# Side-chain replacements in a minibinder against an EVE domain-containing protein

The surface covered by the binder has two parts: a patch of strands and neighbouring residues, where acidic and nonpolar side chains mix, and a loop bearing exposed leucines. It belongs to an EVE domain-containing protein from Bacteria candidate phyla. All structures and binding effects described here come from evaluating modelled interfaces, not from measurement.

Target sequence: MPQTFLAKTEPSSFSISDFVRDQITPWDGVHNYQAINVIKTWSIGDIVLIYHSVKEAQIVGIAQVVTQPIPNLGDLRPSVVADLRLLRVLEPSEYVTIKQVKASGLFDDWYLVKQSRLSVMPVPDNFLTWLGNFWLPESLSCLPKITSASGLTNSPKTN

Starting binder, 67 residues: QSDAEIVAAYRVRRARRRLRVVARNLVILYREMRSGKAPDPEATRRKFESLLAVFDEALAVYLRELQ

This is the structural model for those sequences.
């Protein structure tokens, strides 16, 4: 079952518009050990929410891991790299800001709230459910299915 | 905008980016060695030599992707 992560980028360095232009990008230049350890857990097919940091402080896009994380041997500092493919650019009406996340009071233990300098982190399942209040069905369809008492769904078809 | 065209364009762009980054990092290490400011000059020299091997591989990849 694919996992969901969040990755931060400063828009002046690499924005969602740059990601639209490129369609696939290496996610490199991450040197914080905690963030590196999260990237090492990525599997092909995992979902990565793209967060614009600094002034915007909001989730703006959805990407997917398309290569296995490997050591970035060309870097002067220890790091890892994996390729991300753009799946979807969120509409402005779908943007979720850090202010909204904090104001909900539901995610105070999540790294996005607790560790403002951490640039890559797992996304908790209750946050994925909470996105249903903001995201269009097309955007929600990019997420892995969340096993819950939500009714019809995800019954195994073959297995 | 087929998936194959996107991937092919990406492979060239990624190979070029990697080659540029490795080359820039070699220059940084070379300047550090010349400056006498390296805190561990032998470690800097070893990193430079290992990065030369990475550069050779990155160049070979880039030339293949151009074909």
């Amino acid at each position: 079952m694919p996992q969901t992560f969040l990755a931060k980028t400063e828009p002046s360095s690499f924005s969602i518009s740059d990601f639209v232009r490129d369609q696939i990008t290496p996610w490199d230049g991450v040197h914080n050990y905690q963030a590196i350890n999260v990237i090492k857990t990525w599997s092909i097919g995992d979902i990565v929410l793209i967060y614009h940091s600094v002034k915007e402080a909001q989730i703006v896009g959805i990407a997917q891991v398309v290569t296995q994380p490997i050591p970035n041997l060309g870097d002067l500092r220890p790091s890892v790299v994996a390729d991300l493919r753009l799946l979807r650019v969120l509409e402005p009406s779908e943007y979720v800001t850090i202010k909204q996340v904090k104001a909900s009071g539901l995610f105070d233990d999540w790294y996005l709230v607790k560790q403002s300098r951490l640039s890559v982190m797992p996304v908790p399942d209750n946050f994925l459910t909470w996105l249903g209040n903001f995201w269009l069905p097309e955007s929600l369809s990019c997420l892995p299915k969340i096993t819950s008492a939500s009714g019809l769904t995800n019954s195994p078809k073959t297995n | 905008q087929s998936d194959a065209e996107i991937v092919a364009a990406y492979r060239v762009r990624r190979a070029r980016r990697r080659l540029r980054v490795v080359a820039r990092n070699l220059v940084i290490l070379y300047r550090e060695m010349r400056s006498g400011k390296a805190p561990d000059p032998e470690a800097t020299r070893r990193k430079f030599e290992s990065l030369l091997a990475v550069f050779d591989e990155a160049l070979a990849v880039y030339l293949r992707e151009l074909q």

The binder's first helix runs across the target's Asp22 to Asp28, Asp83 and Arg85, then reaches the target loop spanning Leu73 to Leu76. Its second helix meets that same loop. Each variant is made from the running best, initially the starting binder, and compared with it. Replaced residues always belong to the binder.

## Asp3→Glu and Leu29→Asp

In the first helix, Asp3 forms a salt bridge with target Arg85, and Leu29 rests against target Leu76. With both replaced, computed binding falls sharply, and the binder cannot be placed reliably. Glutamate preserves the charge at position 3, so the likelier cause is setting a charged aspartate against a leucine, although the pair does not separate the two effects.

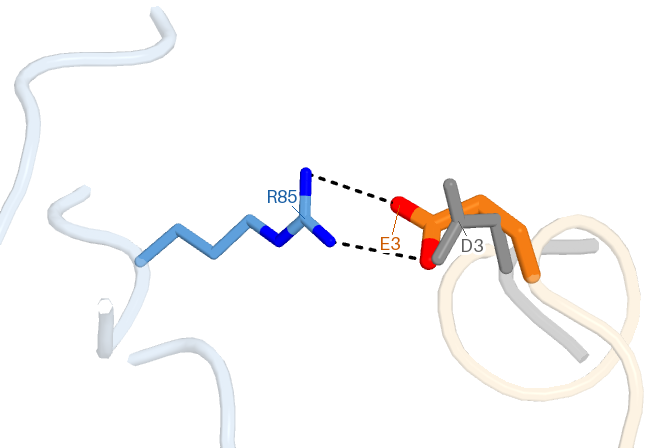
Asp3→Glu beside target Arg85, with the old side chain in gray, the new one in orange and target residues in blue. Dashes in these pictures mark polar contacts in a single prediction; the description keeps to bonds found in a majority of the models.

## Leu29→Ile and Lys47→Glu

Leu29 touches target Leu76, while Lys47, in the second helix, hydrogen-bonds to the backbone of target Asp75. Computed binding goes far down, leaving no dependable model of the complex. Isoleucine branches closer to the backbone than leucine and may fit differently; glutamate cannot donate lysine's hydrogen bond and brings negative charge near an aspartate. Either could be responsible.

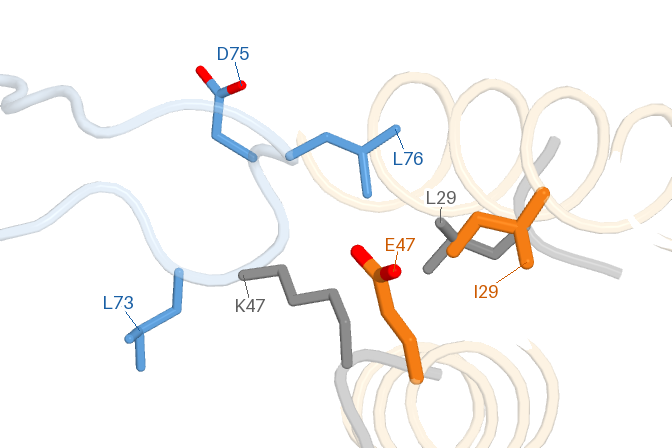
Lys47→Glu and Leu29→Ile with target Leu73, Asp75 and Leu76.

## Ile6→Trp and Arg13→Pro

Ile6 lies against target Ile24. Arg13 hydrogen-bonds to the backbone of target Asp22 and Ile24, and also leans on Asp22 and forms a salt bridge with it. The replacements bring a large drop in computed binding and an uncertain placement. Proline removes the arginine's donors and tends to disrupt a helix, while tryptophan may be too bulky for position 6.

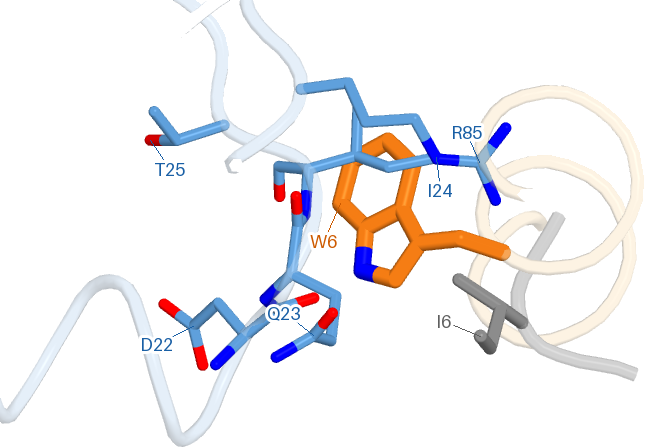
Ile6→Trp, laid onto the earlier design's pose, with target Asp22, Gln23, Ile24, Thr25 and Arg85.

## Ser50→Gln

Ser50, in the second helix, has no persistent contact with the target. Computed binding goes up, and this variant becomes the running best. Gln50 has no lasting contact either, so the interface does not explain the gain. Glutamine's greater tendency to form helices is one possible contribution.

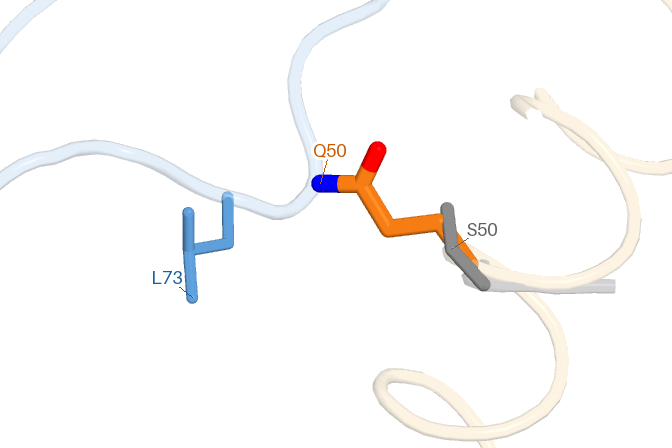
Ser50→Gln near target Leu73.

## Tyr10→His and Tyr30→Trp

Tyr10 sits against target Ile24, Thr25, Pro26 and Asp83 and hydrogen-bonds to Asp83; Tyr30 makes no regular contact. Computed binding goes down. His10 keeps the Asp83 bond and adds one to the backbone of target Ile24, but no longer reaches Pro26. Trp30 stays off the target, and binder Val22 settles against target Gly74. The smaller ring may cover the strand less well, though an indirect effect of Trp30 cannot be excluded.

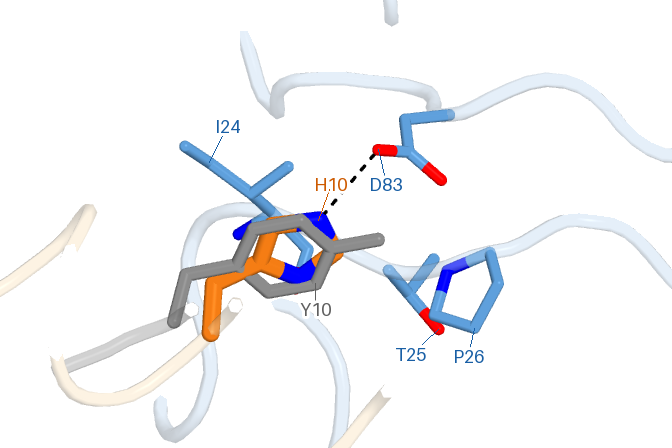
Tyr10→His with target Ile24, Thr25, Pro26 and Asp83.

## Val22→Ala and Leu26→Ala

Within the first helix, Val22 only grazes target Gly74, and Leu26 has no consistent partner on the target. The double replacement raises computed binding and joins Gln50 in the running best. Neither alanine holds a contact, but the second helix gains some: Lys47 hydrogen-bonds to the backbone of target Leu73, Gln50 meets Leu73, and Val54 meets target Gly74. Removing bulk may let the loop sit closer to that helix; neither alanine can be credited alone.

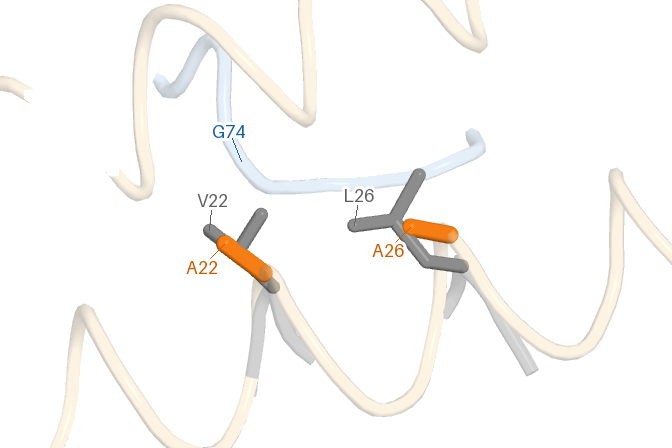
Val22→Ala and Leu26→Ala near target Gly74.

## Tyr10→Ile

This replacement affects only the tyrosine that covers target Ile24 to Pro26 and hydrogen-bonds to target Asp83. Computed binding drops steeply, with no trustworthy placement. Isoleucine offers neither a flat ring nor a polar group. Histidine, which has both, accompanied a milder loss, suggesting that nonpolar character alone is insufficient here.

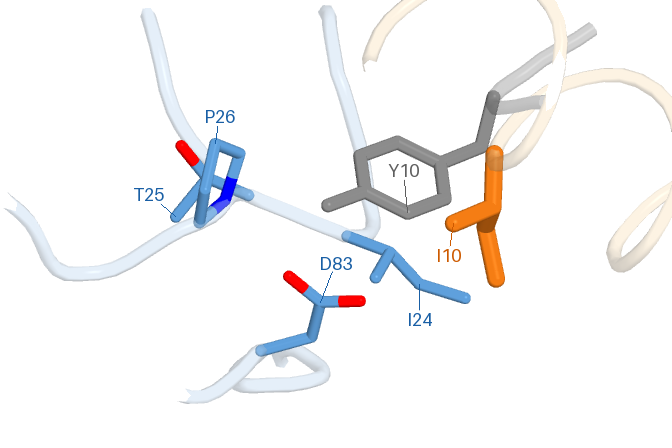
Tyr10→Ile with target Ile24, Thr25, Pro26 and Asp83.

## Asp3→Glu

The replacement of Asp3, the salt-bridge partner of target Arg85, now appears by itself. Computed binding is essentially unchanged, and the running best keeps aspartate. Glu3 makes the same bridge, its extra length apparently accommodated. This points to Leu29→Asp as the source of the first variant's loss, albeit in a slightly different background.

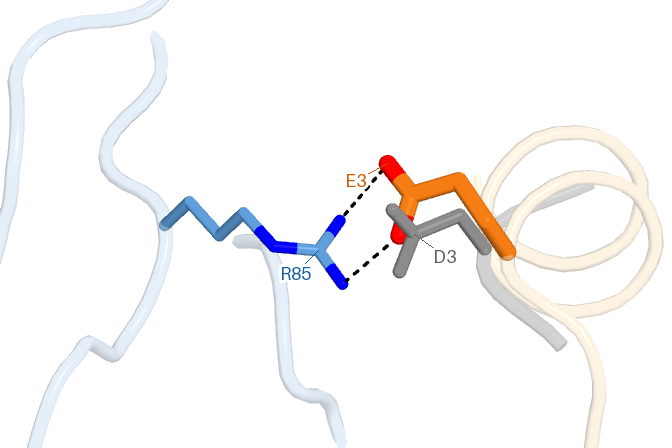
Asp3→Glu beside target Arg85.

## Leu19→Met

Leu19 lies in the first helix without engaging the target. Computed binding holds level, and the replacement is not kept. Met19 is likewise out of contact, as might be expected when similar nonpolar residues are exchanged away from the interface.

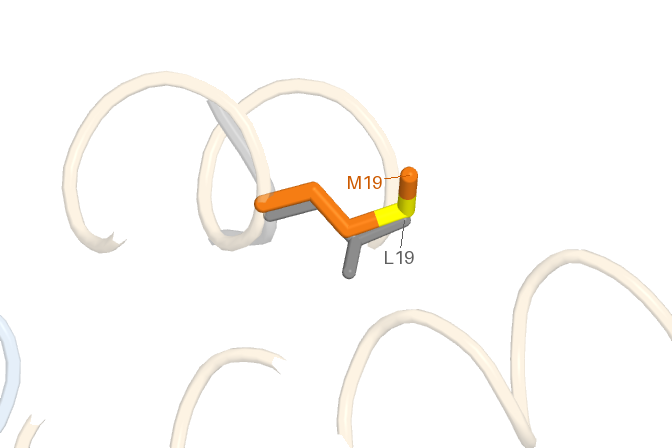
Leu19→Met, with no target residue close enough to be drawn.

## Arg13→Tyr

In the running best, Arg13 lies along target Asp22 and hydrogen-bonds to the backbone of target Asp22 and Ile24. Computed binding goes down by a wide margin. Tyr13 loses these interactions and merely brushes target Pro26. A rigid ring with a hydroxyl probably cannot substitute for a long, flexible side chain that presents several donors to backbone carbonyls.

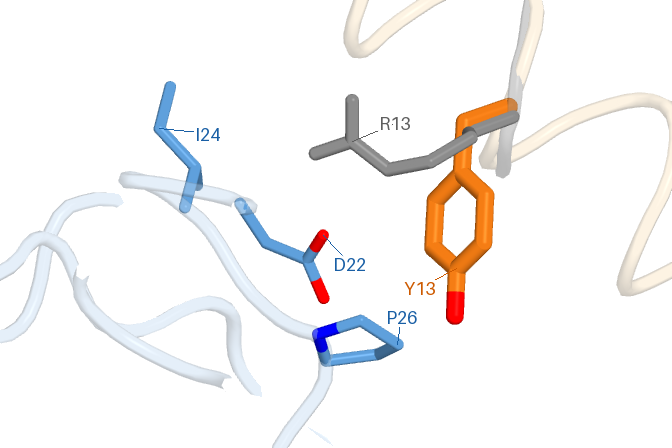
Arg13→Tyr with target Asp22, Ile24 and Pro26.

## Ile6→Tyr and Arg14→Lys

Ile6 now contacts target Gln23 and Ile24, and Arg14 lies against target Pro26. A large fall in computed binding follows, and the complex is no longer modelled with confidence. Both variants with an aromatic residue at position 6 fare poorly, which suggests crowding, but each carries another replacement. Here lysine keeps the charge yet lacks arginine's flat end group, which may matter against proline.

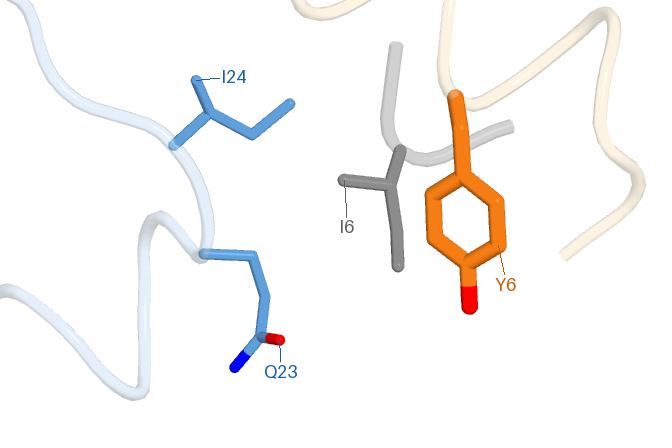
Ile6→Tyr, laid onto the earlier design's pose, with target Gln23 and Ile24.

## Val7→Glu

Val7, early in the first helix, makes only glancing contact with target Ile24. Computed binding stays about where it was, so valine is retained. Glu7 forms a salt bridge with target Arg85 to no evident benefit, perhaps because an exposed ion pair barely repays the cost of displacing water.

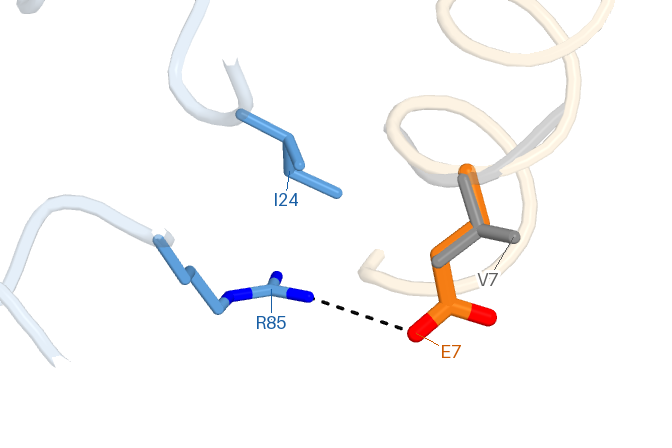
Val7→Glu with target Ile24 and Arg85.

## Asp3→His

Asp3 pairs with target Arg85 near the binder's N-terminus. With histidine in its place, computed binding shows no real change, and the running best stands. His3 loses the bridge and finds no other regular partner. Together with the glutamate replacements at positions 3 and 7, this implies that pairing with Arg85 contributes little.

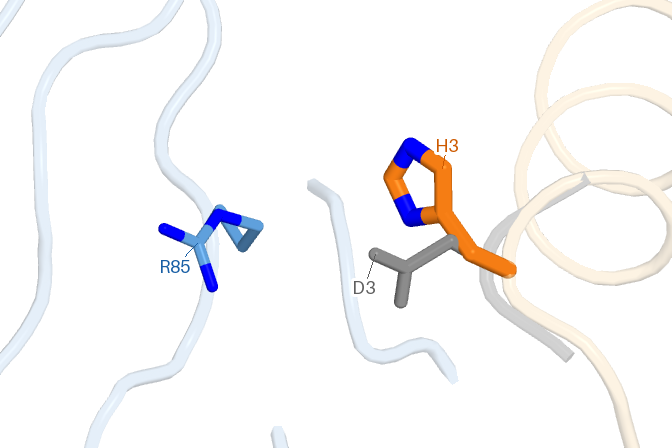
Asp3→His beside target Arg85.

## Leu51→Thr and Val54→Tyr

In the second helix, Leu51 touches target Gly74, and Val54 touches target Leu73 and Gly74. This pair lowers computed binding. Thr51 loses its contact, while Tyr54 keeps both of valine's partners. Binder Gln50 leaves target Leu73, as binder Val21 and Lys47 pick up target Gly74 and Leu76, respectively. The loop appears to be reseated less favourably, through the shorter threonine, the larger tyrosine or both.

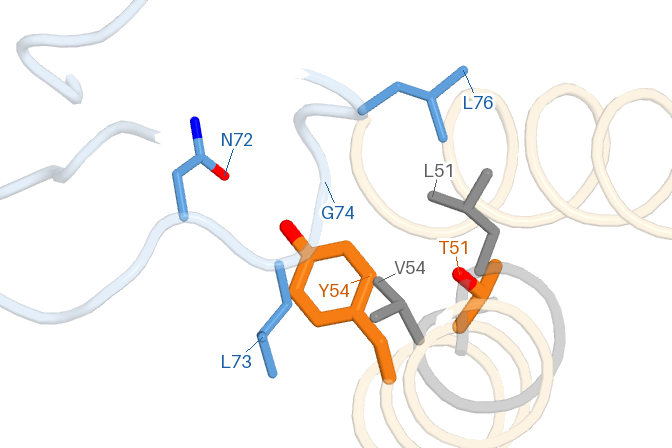
Val54→Tyr and Leu51→Thr with target Asn72, Leu73, Gly74 and Leu76.

## Gln50→Tyr

Gln50 rests against target Leu73 in the running best. Computed binding declines sharply. Tyr50 still touches Leu73, but binder Val54 loses both Leu73 and Gly74 of the target. The ring may prop the second helix away from the loop, which the slimmer glutamine does not.

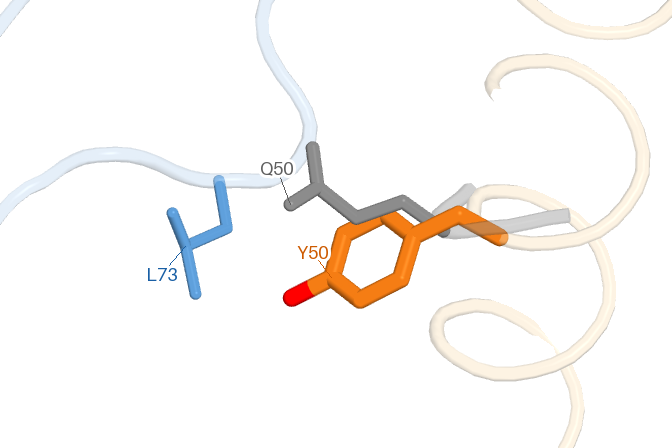
Gln50→Tyr beside target Leu73.

## Asp3→Glu and Lys47→Ala

Asp3 bridges to target Arg85, and Lys47 hydrogen-bonds to the backbone of target Leu73 and Asp75. Computed binding goes down. Glu3 preserves its bridge, whereas Ala47 no longer reaches the target. Because Asp3→Glu alone is neutral in this background, the loss most likely reflects the missing lysine hydrogen bonds.

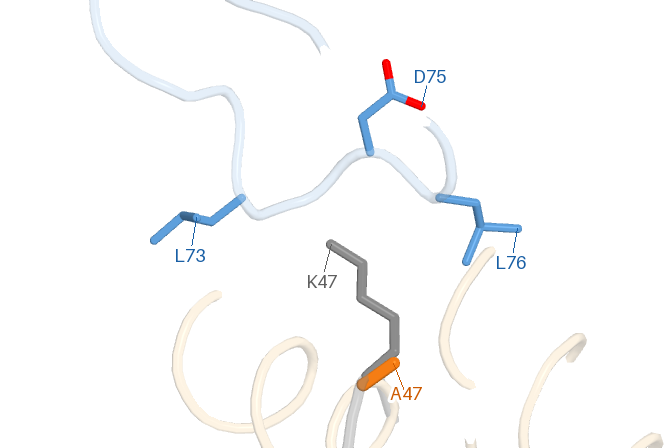
Lys47→Ala with target Leu73, Asp75 and Leu76.

## Arg13→Phe and Arg17→Tyr

Arg13 binds the backbone of target Asp22 and Ile24; Arg17 lies on target Pro26 and forms a salt bridge with target Asp28. Computed binding is much lower with the two rings. Phe13 touches only Pro26, while Tyr17 contacts Pro26 and Asp28, with a hydrogen bond in place of the bridge. Binder Ile6 also loses target Gln23, and Tyr10 loses target Thr25 and Pro26. Given the result for Arg13→Tyr, losing Arg13 could suffice, leaving the effect of Tyr17 unresolved.

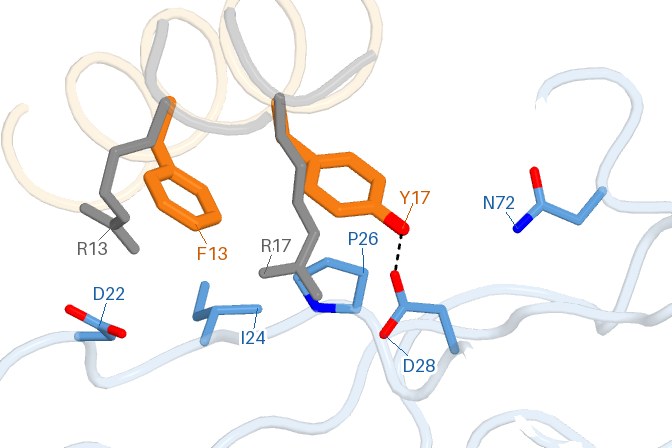
Arg13→Phe and Arg17→Tyr with target Asp22, Ile24, Pro26, Asp28 and Asn72.

## Asn25→Tyr

Asn25, in the first helix, hydrogen-bonds to the backbone of target Gly74 and touches target Leu76. The replacement sends computed binding far down. Tyr25 spreads over target Gly74, Asp75 and Leu76 but lacks the hydrogen bond, while binder Arg14 loses target Pro26 and binder Ile28 loses Leu76. The larger side chain plausibly shifts the helix, disturbing both parts of the site.

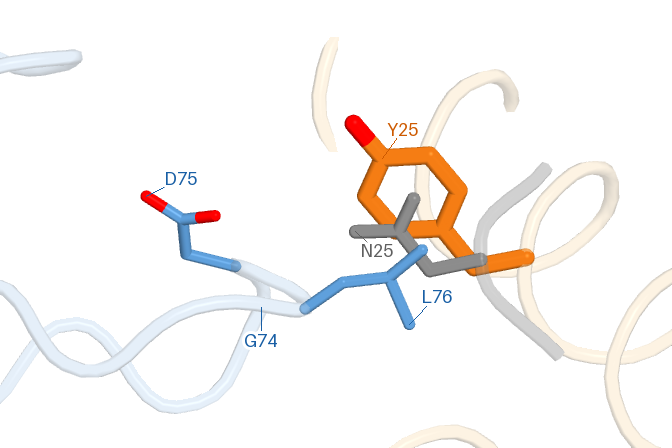
Asn25→Tyr with target Gly74, Asp75 and Leu76.

## Leu29→Phe

Leu29 lies against target Leu76, alongside binder Ile28. Computed binding falls heavily, and no reliable arrangement of the complex emerges. This isolated replacement shows that being nonpolar is not enough. With the earlier aspartate and isoleucine variants, it suggests a need for leucine's particular size and shape.

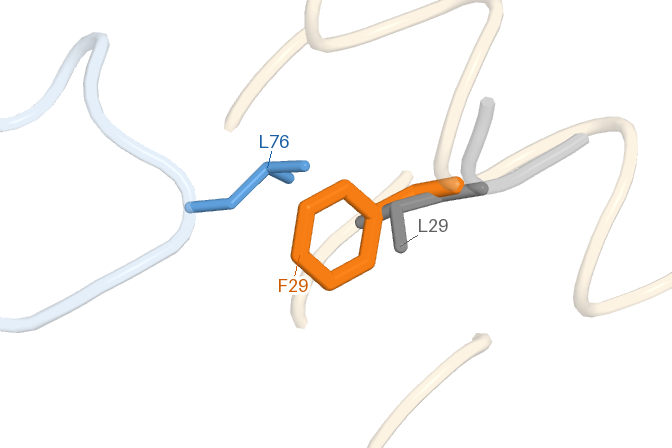
Leu29→Phe, laid onto the earlier design's pose, with target Leu76.

## The resulting design and what the target favours

The best design overall carries Val22→Ala, Leu26→Ala and Ser50→Gln. Its computed binding is far above that of the starting binder, and its interface is modelled with confidence.

Final binder: QSDAEIVAAYRVRRARRRLRVAARNAVILYREMRSGKAPDPEATRRKFEQLLAVFDEALAVYLRELQ

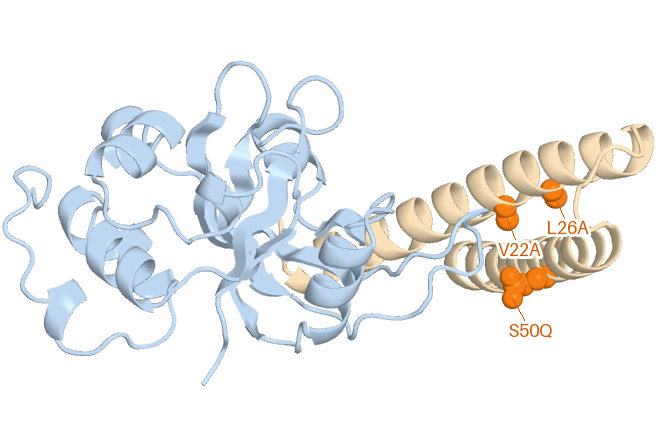
The whole final complex, with the target in pale blue, the binder in pale orange and side chains that differ from the start as orange spheres.

At the strand patch, the predictions favour binder Tyr10, with a ring to cover target Ile24 to Pro26 and a hydroxyl for Asp83, and binder Arg13, which donates hydrogen bonds to the target backbone. Ile6, Arg14 and Arg17 complete this part of the binder's interface, though they were replaced only in pairs with other residues. Charge pairing with target Arg85 appears optional.

At the loop, the predictions favour binder Asn25 and Lys47 as donors to the target backbone, Leu29 with Ile28 against target Leu76, and the aliphatic Leu51 and Val54 against the Leu73–Gly74 segment. Glutamine suits binder position 50, and alanines at 22 and 26 are favoured as a pair.

The predictions argue against removing the backbone-binding donors, losing the ring at binder position 10, or introducing aromatic bulk at 13, 25, 29 and 50, and possibly at 6 and 54. On this surface, close fit and well-placed hydrogen bonds appear to count for more than larger side chains.